Designing a minibinder for a DUF7446 family protein

A leucine, flanked by a proline and a threonine, sits in a short loop between two strands of the target, a DUF7446 family protein from Enterobacterales. The 90-residue minibinder studied here meets this loop and several of the target's strands. All structures and binding effects come from a computer model, and none has been measured.

Target sequence: MANPITLGYSPLTGKIYAGRSKPAKGMAEGVRIFTADKFDVTDQAIGIVADKLAHDGKPIKWIYVDGRVMTLSVVITEPQQEAHHIVKG

Starting binder: HRFLSSPELAAYMFKIAVNAKETGSEKIVKRDFKELKKLMPLDVFGYLEVMKEEVIKLMKEGKSPEESFNILIELDGQISPDPSATMRRQ

Predicted structure:
Amino acid sequence: MANPITLGYSPLTGKIYAGRSKPAKGMAEGVRIFTADKFDVTDQAIGIVADKLAHDGKPIKWIYVDGRVMTLSVVITEPQQEAHHIVKG
Amino acid sequence: HRFLSSPELAAYMFKIAVNAKETGSEKIVKRDFKELKKLMPLDVFGYLEVMKEEVIKLMKEGKSPEESFNILIELDGQISPDPSATMRRQ
Repeated sequence: MANPITLGYSPLTGKIYAGRSKPAKGMAEGVRIFTADKFDVTDQAIGIVADKLAHDGKPIKWIYVDGRVMTLSVVITEPQQEAHHIVKG
Repeated sequence: HRFLSSPELAAYMFKIAVNAKETGSEKIVKRDFKELKKLMPLDVFGYLEVMKEEVIKLMKEGKSPEESFNILIELDGQISPDPSATMRRQ
């Protein structure tokens, strides 16, 4: 059975990695360790998520087991436009 | 209340490795990581638990703070958490 491809975040480098992983024995519940090469997918992952959120038109929310809520959203801001009609009295 | 940047986190973990070497105390390491967790609001991926366990191991092996920090940097890029264990999508 092949180890699945999963994502991980490195707080020290700020990079998101993708690679095959397995559960990490003796570590916290839900922790996996990459078993082979891993690849920096930071920009691709962030861009795809931003596109999905923009298309969905609504934020994504998660509820932690302790009740805290995490919200992820995207905002596309129109450039400031000068008025093209000036009314003179 | 801003949280630690990547360089600030690196500096904090190096300080923890120094304290571990100076004290030889697993309890102090656990305390230091408990304090660090307050400055990193999301540990849903088990990152800090992994780093804590590794610091304790390296301290018991007698590693210098520099050696320990280099190993933590290598480990940093290896962690792939499963967030479904700690939260659910609404």

At the outset, the binder's helices surround target P11 and L12. Its first strand runs beside target R32, and its second lies along target I60 to V65. Each step makes substitutions in the binder and is compared with the parent sequence, meaning the best design so far.

Step 1. Problem: Binder P81, in the first strand, grazes target G30 and V31, while R88, in the second, forms a backbone hydrogen bond with target I63. What does P81S/R88H do? Solution: The predicted effect is neutral, and the parent sequence stays. S81 makes only glancing contacts and H88 keeps the bond to I63, probably because backbone pairing asks little of the side chain.

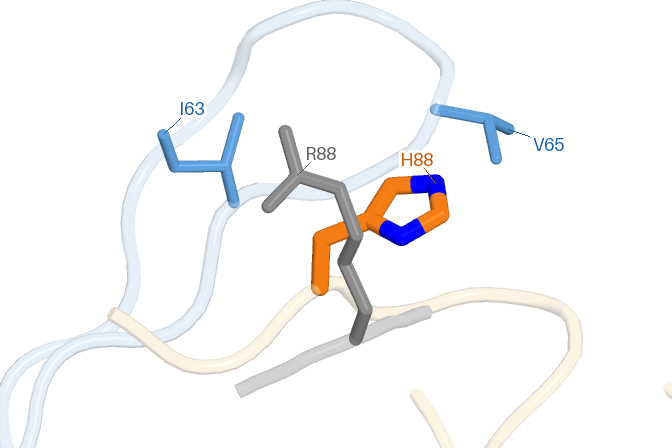
R88H beside target I63 and V65, with the old side chain gray, the new one orange and target residues blue. In every panel, a dashed line is a polar contact in that particular model; the text goes by what most predictions agree on, which may be fewer bonds.

Step 2. Problem: Binder I73, in helix 4, brushes target L12, and I79, in the first strand, lightly touches target residues including V31 and F34. How does I73L/I79K fare? Solution: It underperforms in silico and is dropped. The model finds no reliable placement, so new contacts cannot be read. A charged lysine may suit these nonpolar neighbours poorly, but I73L could also contribute.

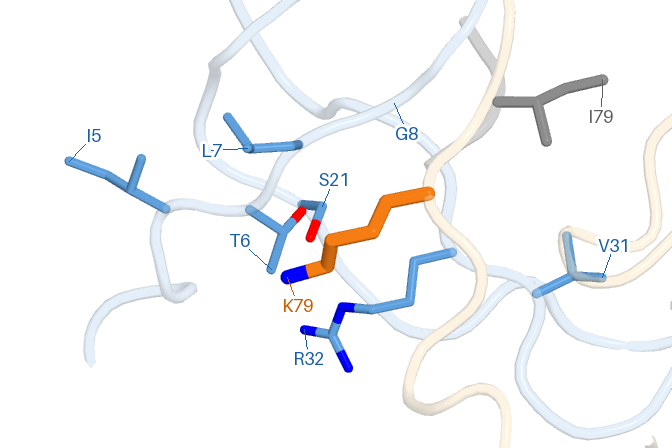
I79K near target G8, V31 and R32, with the variant laid onto the earlier pose.

Step 3. Problem: Binder D76, in helix 4, hydrogen bonds to target S10 and the L12 backbone. S80, in the first strand, bonds to target T6 and the backbones of L7 and R32. What follows from D76E/S80D? Solution: A predicted loss, so the parent sequence stands. The binding arrangement is again uncertain. Lengthening one acid or pressing another against the target's strands could each be unfavorable.

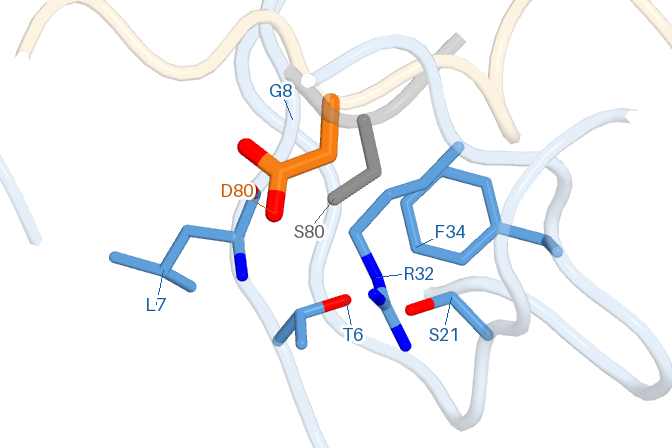
S80D among target T6, L7, G8, R32 and F34.

Step 4. Problem: Binder N-terminal loop residue S5 has no lasting target contact, and G77, in helix 4, bonds to target K38 through its backbone. What about S5N/G77E? Solution: The modelled interface improves, and this becomes the parent sequence. E77 rests against target T13 and Y17 and hydrogen bonds to Y17, while N5 remains out of contact. The glutamate is the likelier cause, since it can reach a tyrosine hydroxyl, although neither substitution is tested alone.

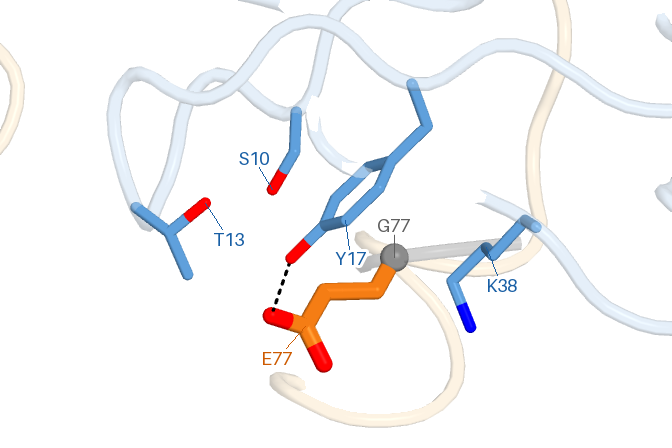
G77E with target S10, T13, Y17 and K38.

Step 5. Problem: Binder L42, in helix 3, lies against target Y64, and E77 engages target T13 and Y17. How does L42W/E77L compare? Solution: The predicted effect is strongly negative, and the pair is discarded. The binder shifts position. W42 still meets Y64, but L77 only skims target S10, R32 and I33, and binder D76 lets go of S10. Leucine cannot replace glutamate's hydrogen bond, which may explain part of the loss.

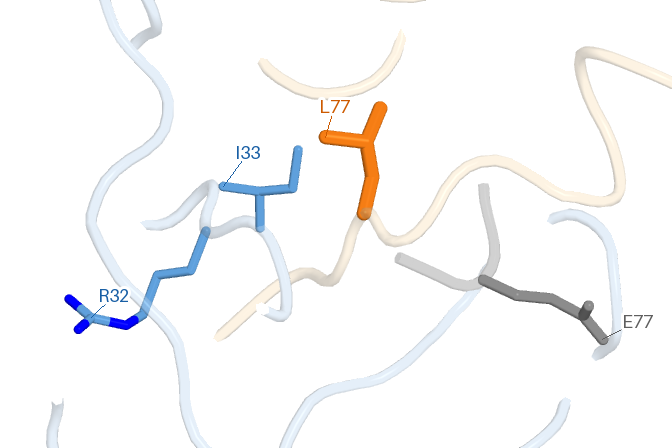
E77L near target R32 and I33, with the old binder laid onto the new pose.

Step 6. Problem: Binder F45, in helix 3, loosely touches target A28 to V31, while E77 bonds to target Y17. What happens with F45V/E77W? Solution: It underperforms heavily in silico, leaving the parent sequence unchanged. The binder moves again, with V45 out of steady contact and W77 against target A24 and I33. Binder D76 also leaves target S10. The new nonpolar contacts apparently do not repay the polar ones lost, though the smaller valine may matter too.

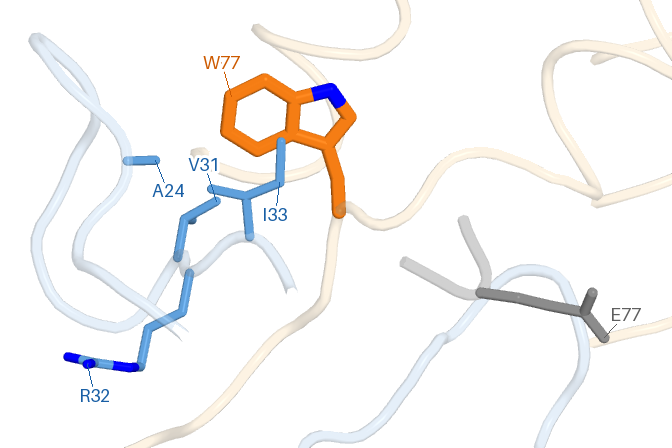
E77W near target A24 and I33, with the old binder laid onto the new pose.

Step 7. Problem: Binder Y47, in helix 3, leans on target P11, and D76 bonds to target S10 and the L12 backbone. What is the effect of Y47F/D76E? Solution: The modelled interface deteriorates sharply, and neither substitution is kept. Yet F47 touches P11 and L12, and E76 preserves the aspartate's contacts. Next door, binder E77 loses target T13 and its bond to Y17, so the longer acid may be disturbing its neighbour. The missing tyrosine hydroxyl is another possible cause.

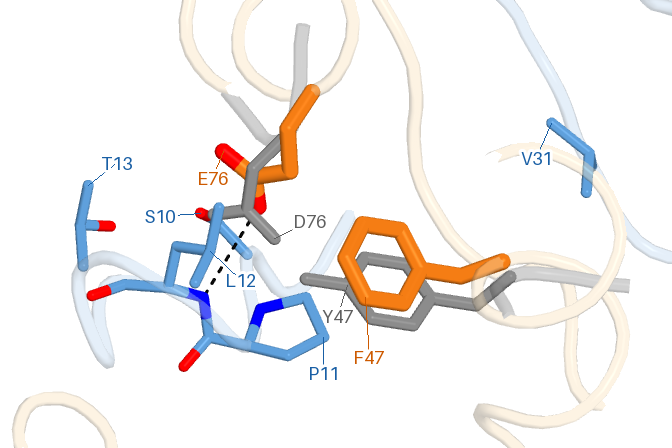
D76E and Y47F around target S10, P11, L12 and T13.

Step 8. Problem: Binder L75, in helix 4, just reaches target M27. The terminal Q90 pairs with the backbone of target K61 and rests on that residue. How does L75N/Q90D perform? Solution: It gives a large predicted loss and is set aside. No dependable pose emerges, so contacts cannot explain the result. Asparagine generally favors helices less than leucine does, but the aspartate cannot be ruled out.

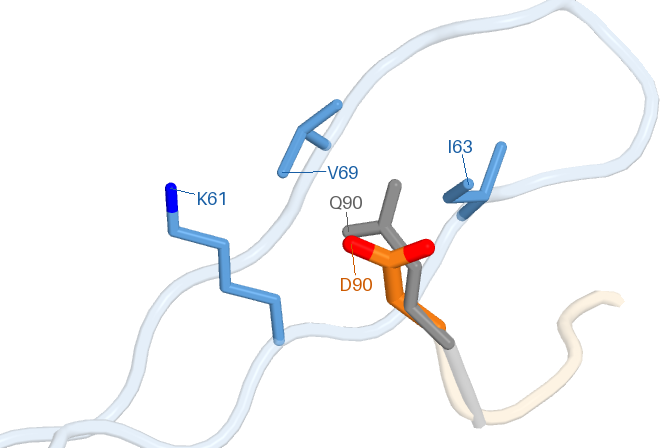
Q90D beside target K61, I63 and V69.

Step 9. Problem: Binder L42 sits at the start of helix 3, against target Y64. What does L42P do alone? Solution: The predicted effect is positive, giving a new parent sequence. P42 keeps the contact with Y64, and binder P41 now joins it, while some contacts around helix 4 rearrange. Proline fits well at the start of a helix and often stacks on aromatic rings, so it may steady this corner against the tyrosine.

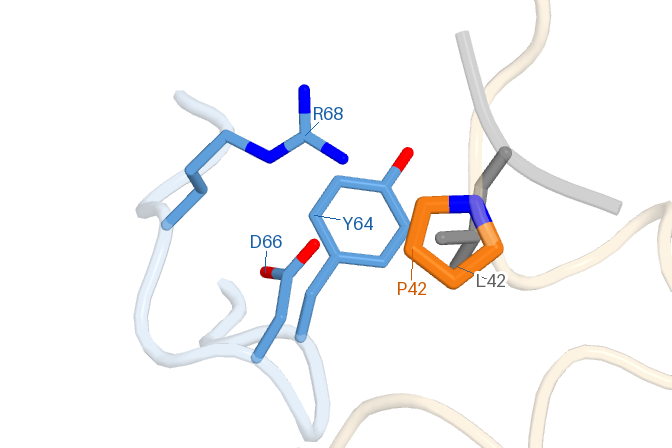
L42P with target Y64, D66 and R68.

Step 10. Problem: Binder M13, in helix 1, touches target L12, and M87, in the second strand, nestles against target W62, Y64 and M70. How does M13Y/M87L fare? Solution: The modelled interface deteriorates, so both methionines stay. Y13 and L87 keep the same partners, and the contacts offer no clear explanation. Flexible methionine may fit one or both surfaces better than a ring or a branched chain.

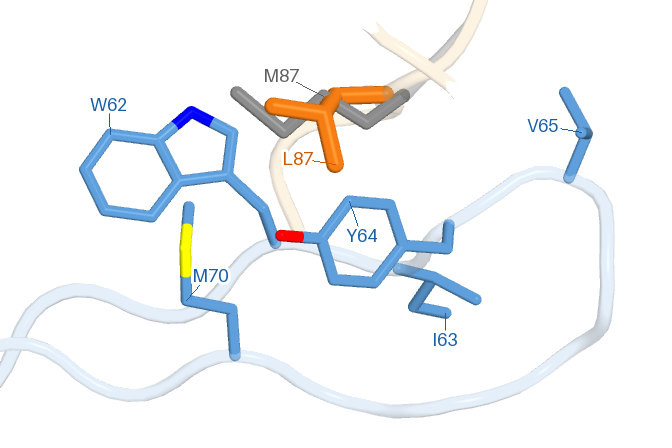
M87L against target W62, Y64 and M70.

Step 11. Problem: Binder Q78, in helix 4, forms a backbone hydrogen bond with target F34. What comes of Q78N? Solution: The prediction is essentially unchanged, and Q78 is retained. The shorter amide keeps that bond and adds one to target K38, while binder D76 loses its bond to the target T13 backbone. These changes may simply offset each other.

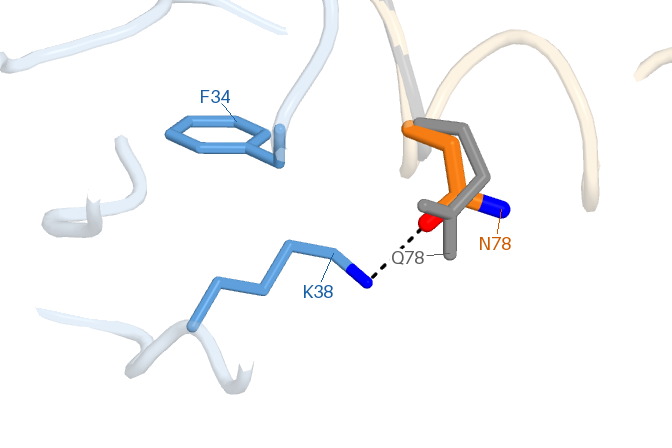
Q78N beside target F34 and K38.

Step 12. Problem: Binder D43, in helix 3, contacts target Y64, while E77 bonds to target Y17 and, through its backbone, to K38. What about D43I/E77W? Solution: The variant underperforms in silico and is not carried forward. I43 hardly reaches Y64. W77 lies against Y17 and K38 and keeps the backbone bond, but forms no hydrogen bond to Y17. This fits a preference for glutamate at 77, although the looser contact at 43 could share responsibility.

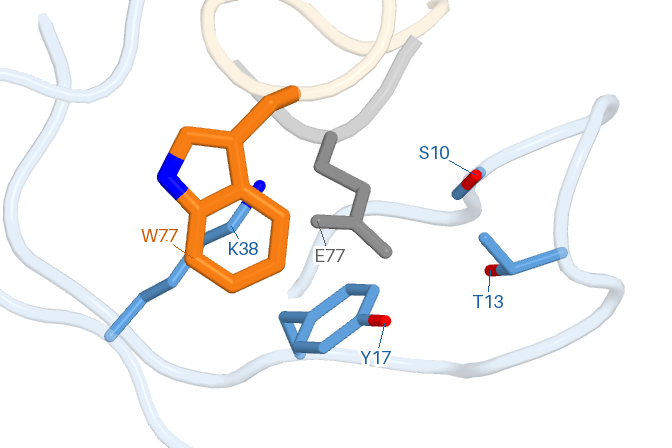
E77W with target S10, T13, Y17 and K38.

Step 13. Problem: Binder V44, in helix 3, grazes target P11, and S80 now rests on target G8 while pairing with the R32 backbone. What does V44F/S80F bring? Solution: A predicted gain, and the variant becomes the parent sequence. F44 settles on target Y9 and P11. F80 keeps the backbone pairing and covers target G8, S21, R32 and F34. Glycine has no side chain, so G8 plausibly leaves room for a ring. Both phenylalanines add packing, and their shares cannot be separated here.

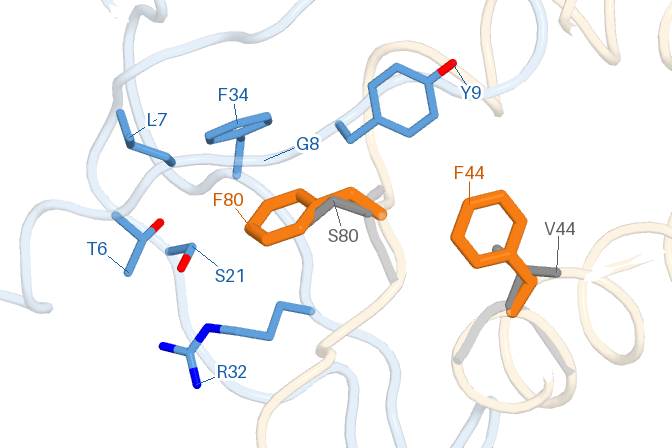
S80F and V44F among target G8, Y9, S21, R32 and F34.

Step 14. Problem: Binder Q90 touches target K61 and pairs with its backbone. How does Q90W compare? Solution: The two perform about equally in silico, so Q90 stays. Tryptophan preserves the pairing and also reaches target I63, while binder D82 loses a salt bridge to target R32. Extra bulk at the chain's end seems to offer no net benefit.

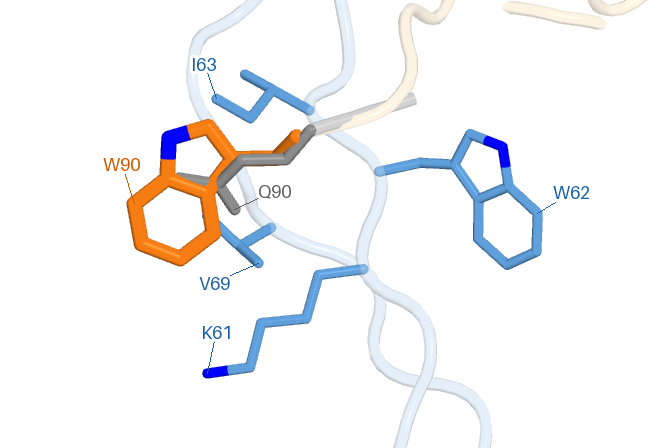
Q90W beside target K61, W62, I63 and V69.

Step 15. Problem: Binder Y47 still leans on target P11, and D76 bonds to target S10 and L12. What does Y47F/D76E do in the present parent sequence? Solution: The predicted effect is strongly negative, and the pair is rejected. F47 and E76 hold on to the old partners, but binder E77 again loses its hydrogen bond to target Y17. The repetition suggests that this bond matters, without showing which substitution disrupts it.

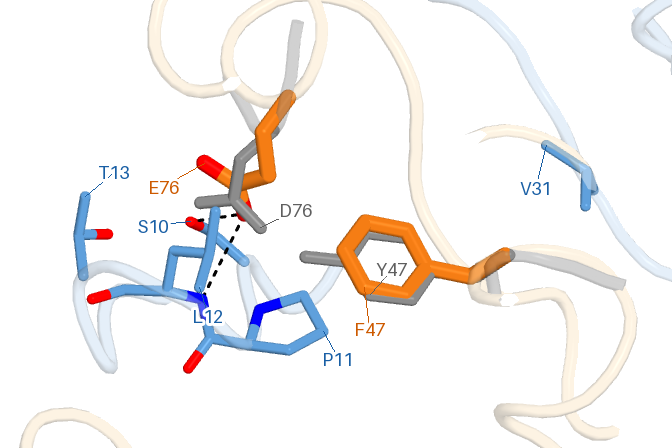
D76E and Y47F near target S10, P11, L12 and T13.

Step 16. Problem: Binder M13 touches target L12, and F44 covers target Y9 and P11. What follows from M13L/F44V? Solution: The modelled interface deteriorates, and the parent sequence is kept. L13 still meets L12, but V44 loses Y9 and only brushes P11. That supports a role for the ring at 44, though replacing M13 may also carry a cost, as it may in step 10.

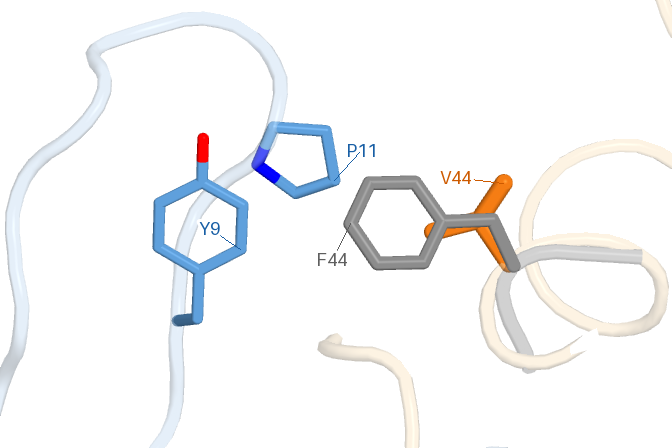
F44V beside target Y9 and P11.

Step 17. Problem: Binder R88 now makes only slight contact with target W62 and I63. What is the effect of R88A? Solution: There is no appreciable predicted change, and R88 remains. A88 forms a backbone hydrogen bond with I63. With arginine, histidine and alanine all performing similarly, this position probably contributes through its main chain.

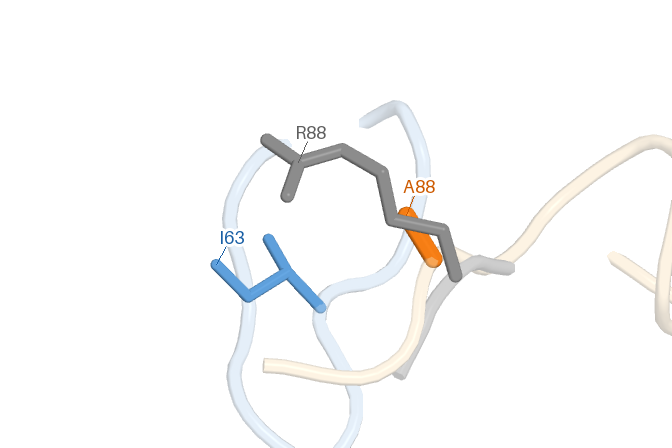
R88A next to target I63.

The best design overall comes from step 13 and carries S5N/L42P/V44F/G77E/S80F. It far outperforms the starting binder in silico, and the model is confident of its interface.

Final binder: HRFLNSPELAAYMFKIAVNAKETGSEKIVKRDFKELKKLMPPDFFGYLEVMKEEVIKLMKEGKSPEESFNILIELDEQIFPDPSATMRRQ

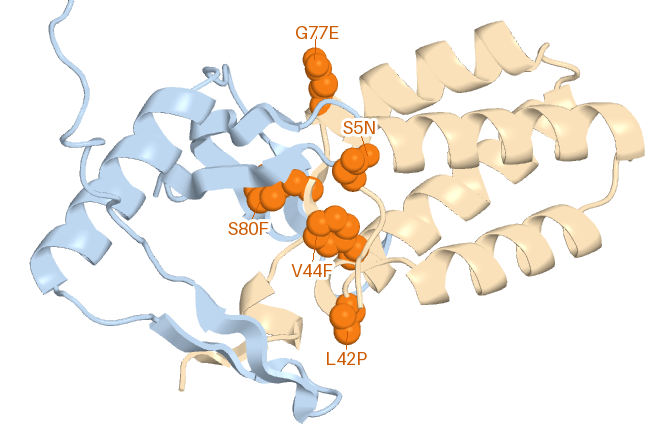
The final complex, with the target pale blue, the binder pale orange and side chains that differ from the start as orange spheres.

What does this target want from a binder? The predictions favor nonpolar packing around target Y9, P11 and L12, supplied by binder L9, M13, F44, Y47 and I73. Beside it, they favor a short acid at binder 76 for target S10 and the L12 backbone, and a glutamate at 77 for target Y17. Along the first strand, they favor nonpolar I79 against target V31 and I33, and an aromatic ring at 80 over target G8 and F34, with backbone pairing to R32. Target Y64 is best served by proline at binder 42, while M87 fills the patch that Y64 forms with W62 and M70. Binder positions 78, 81, 88 and 90 each tolerate some change.

The predictions disfavor large nonpolar residues at binder 77, the Y47F/D76E combination, new charges at 79 or 80, replacement of the methionines at 13 and 87, and L75N/Q90D. Each of these cautions rests on paired substitutions, so the individual causes remain inferences.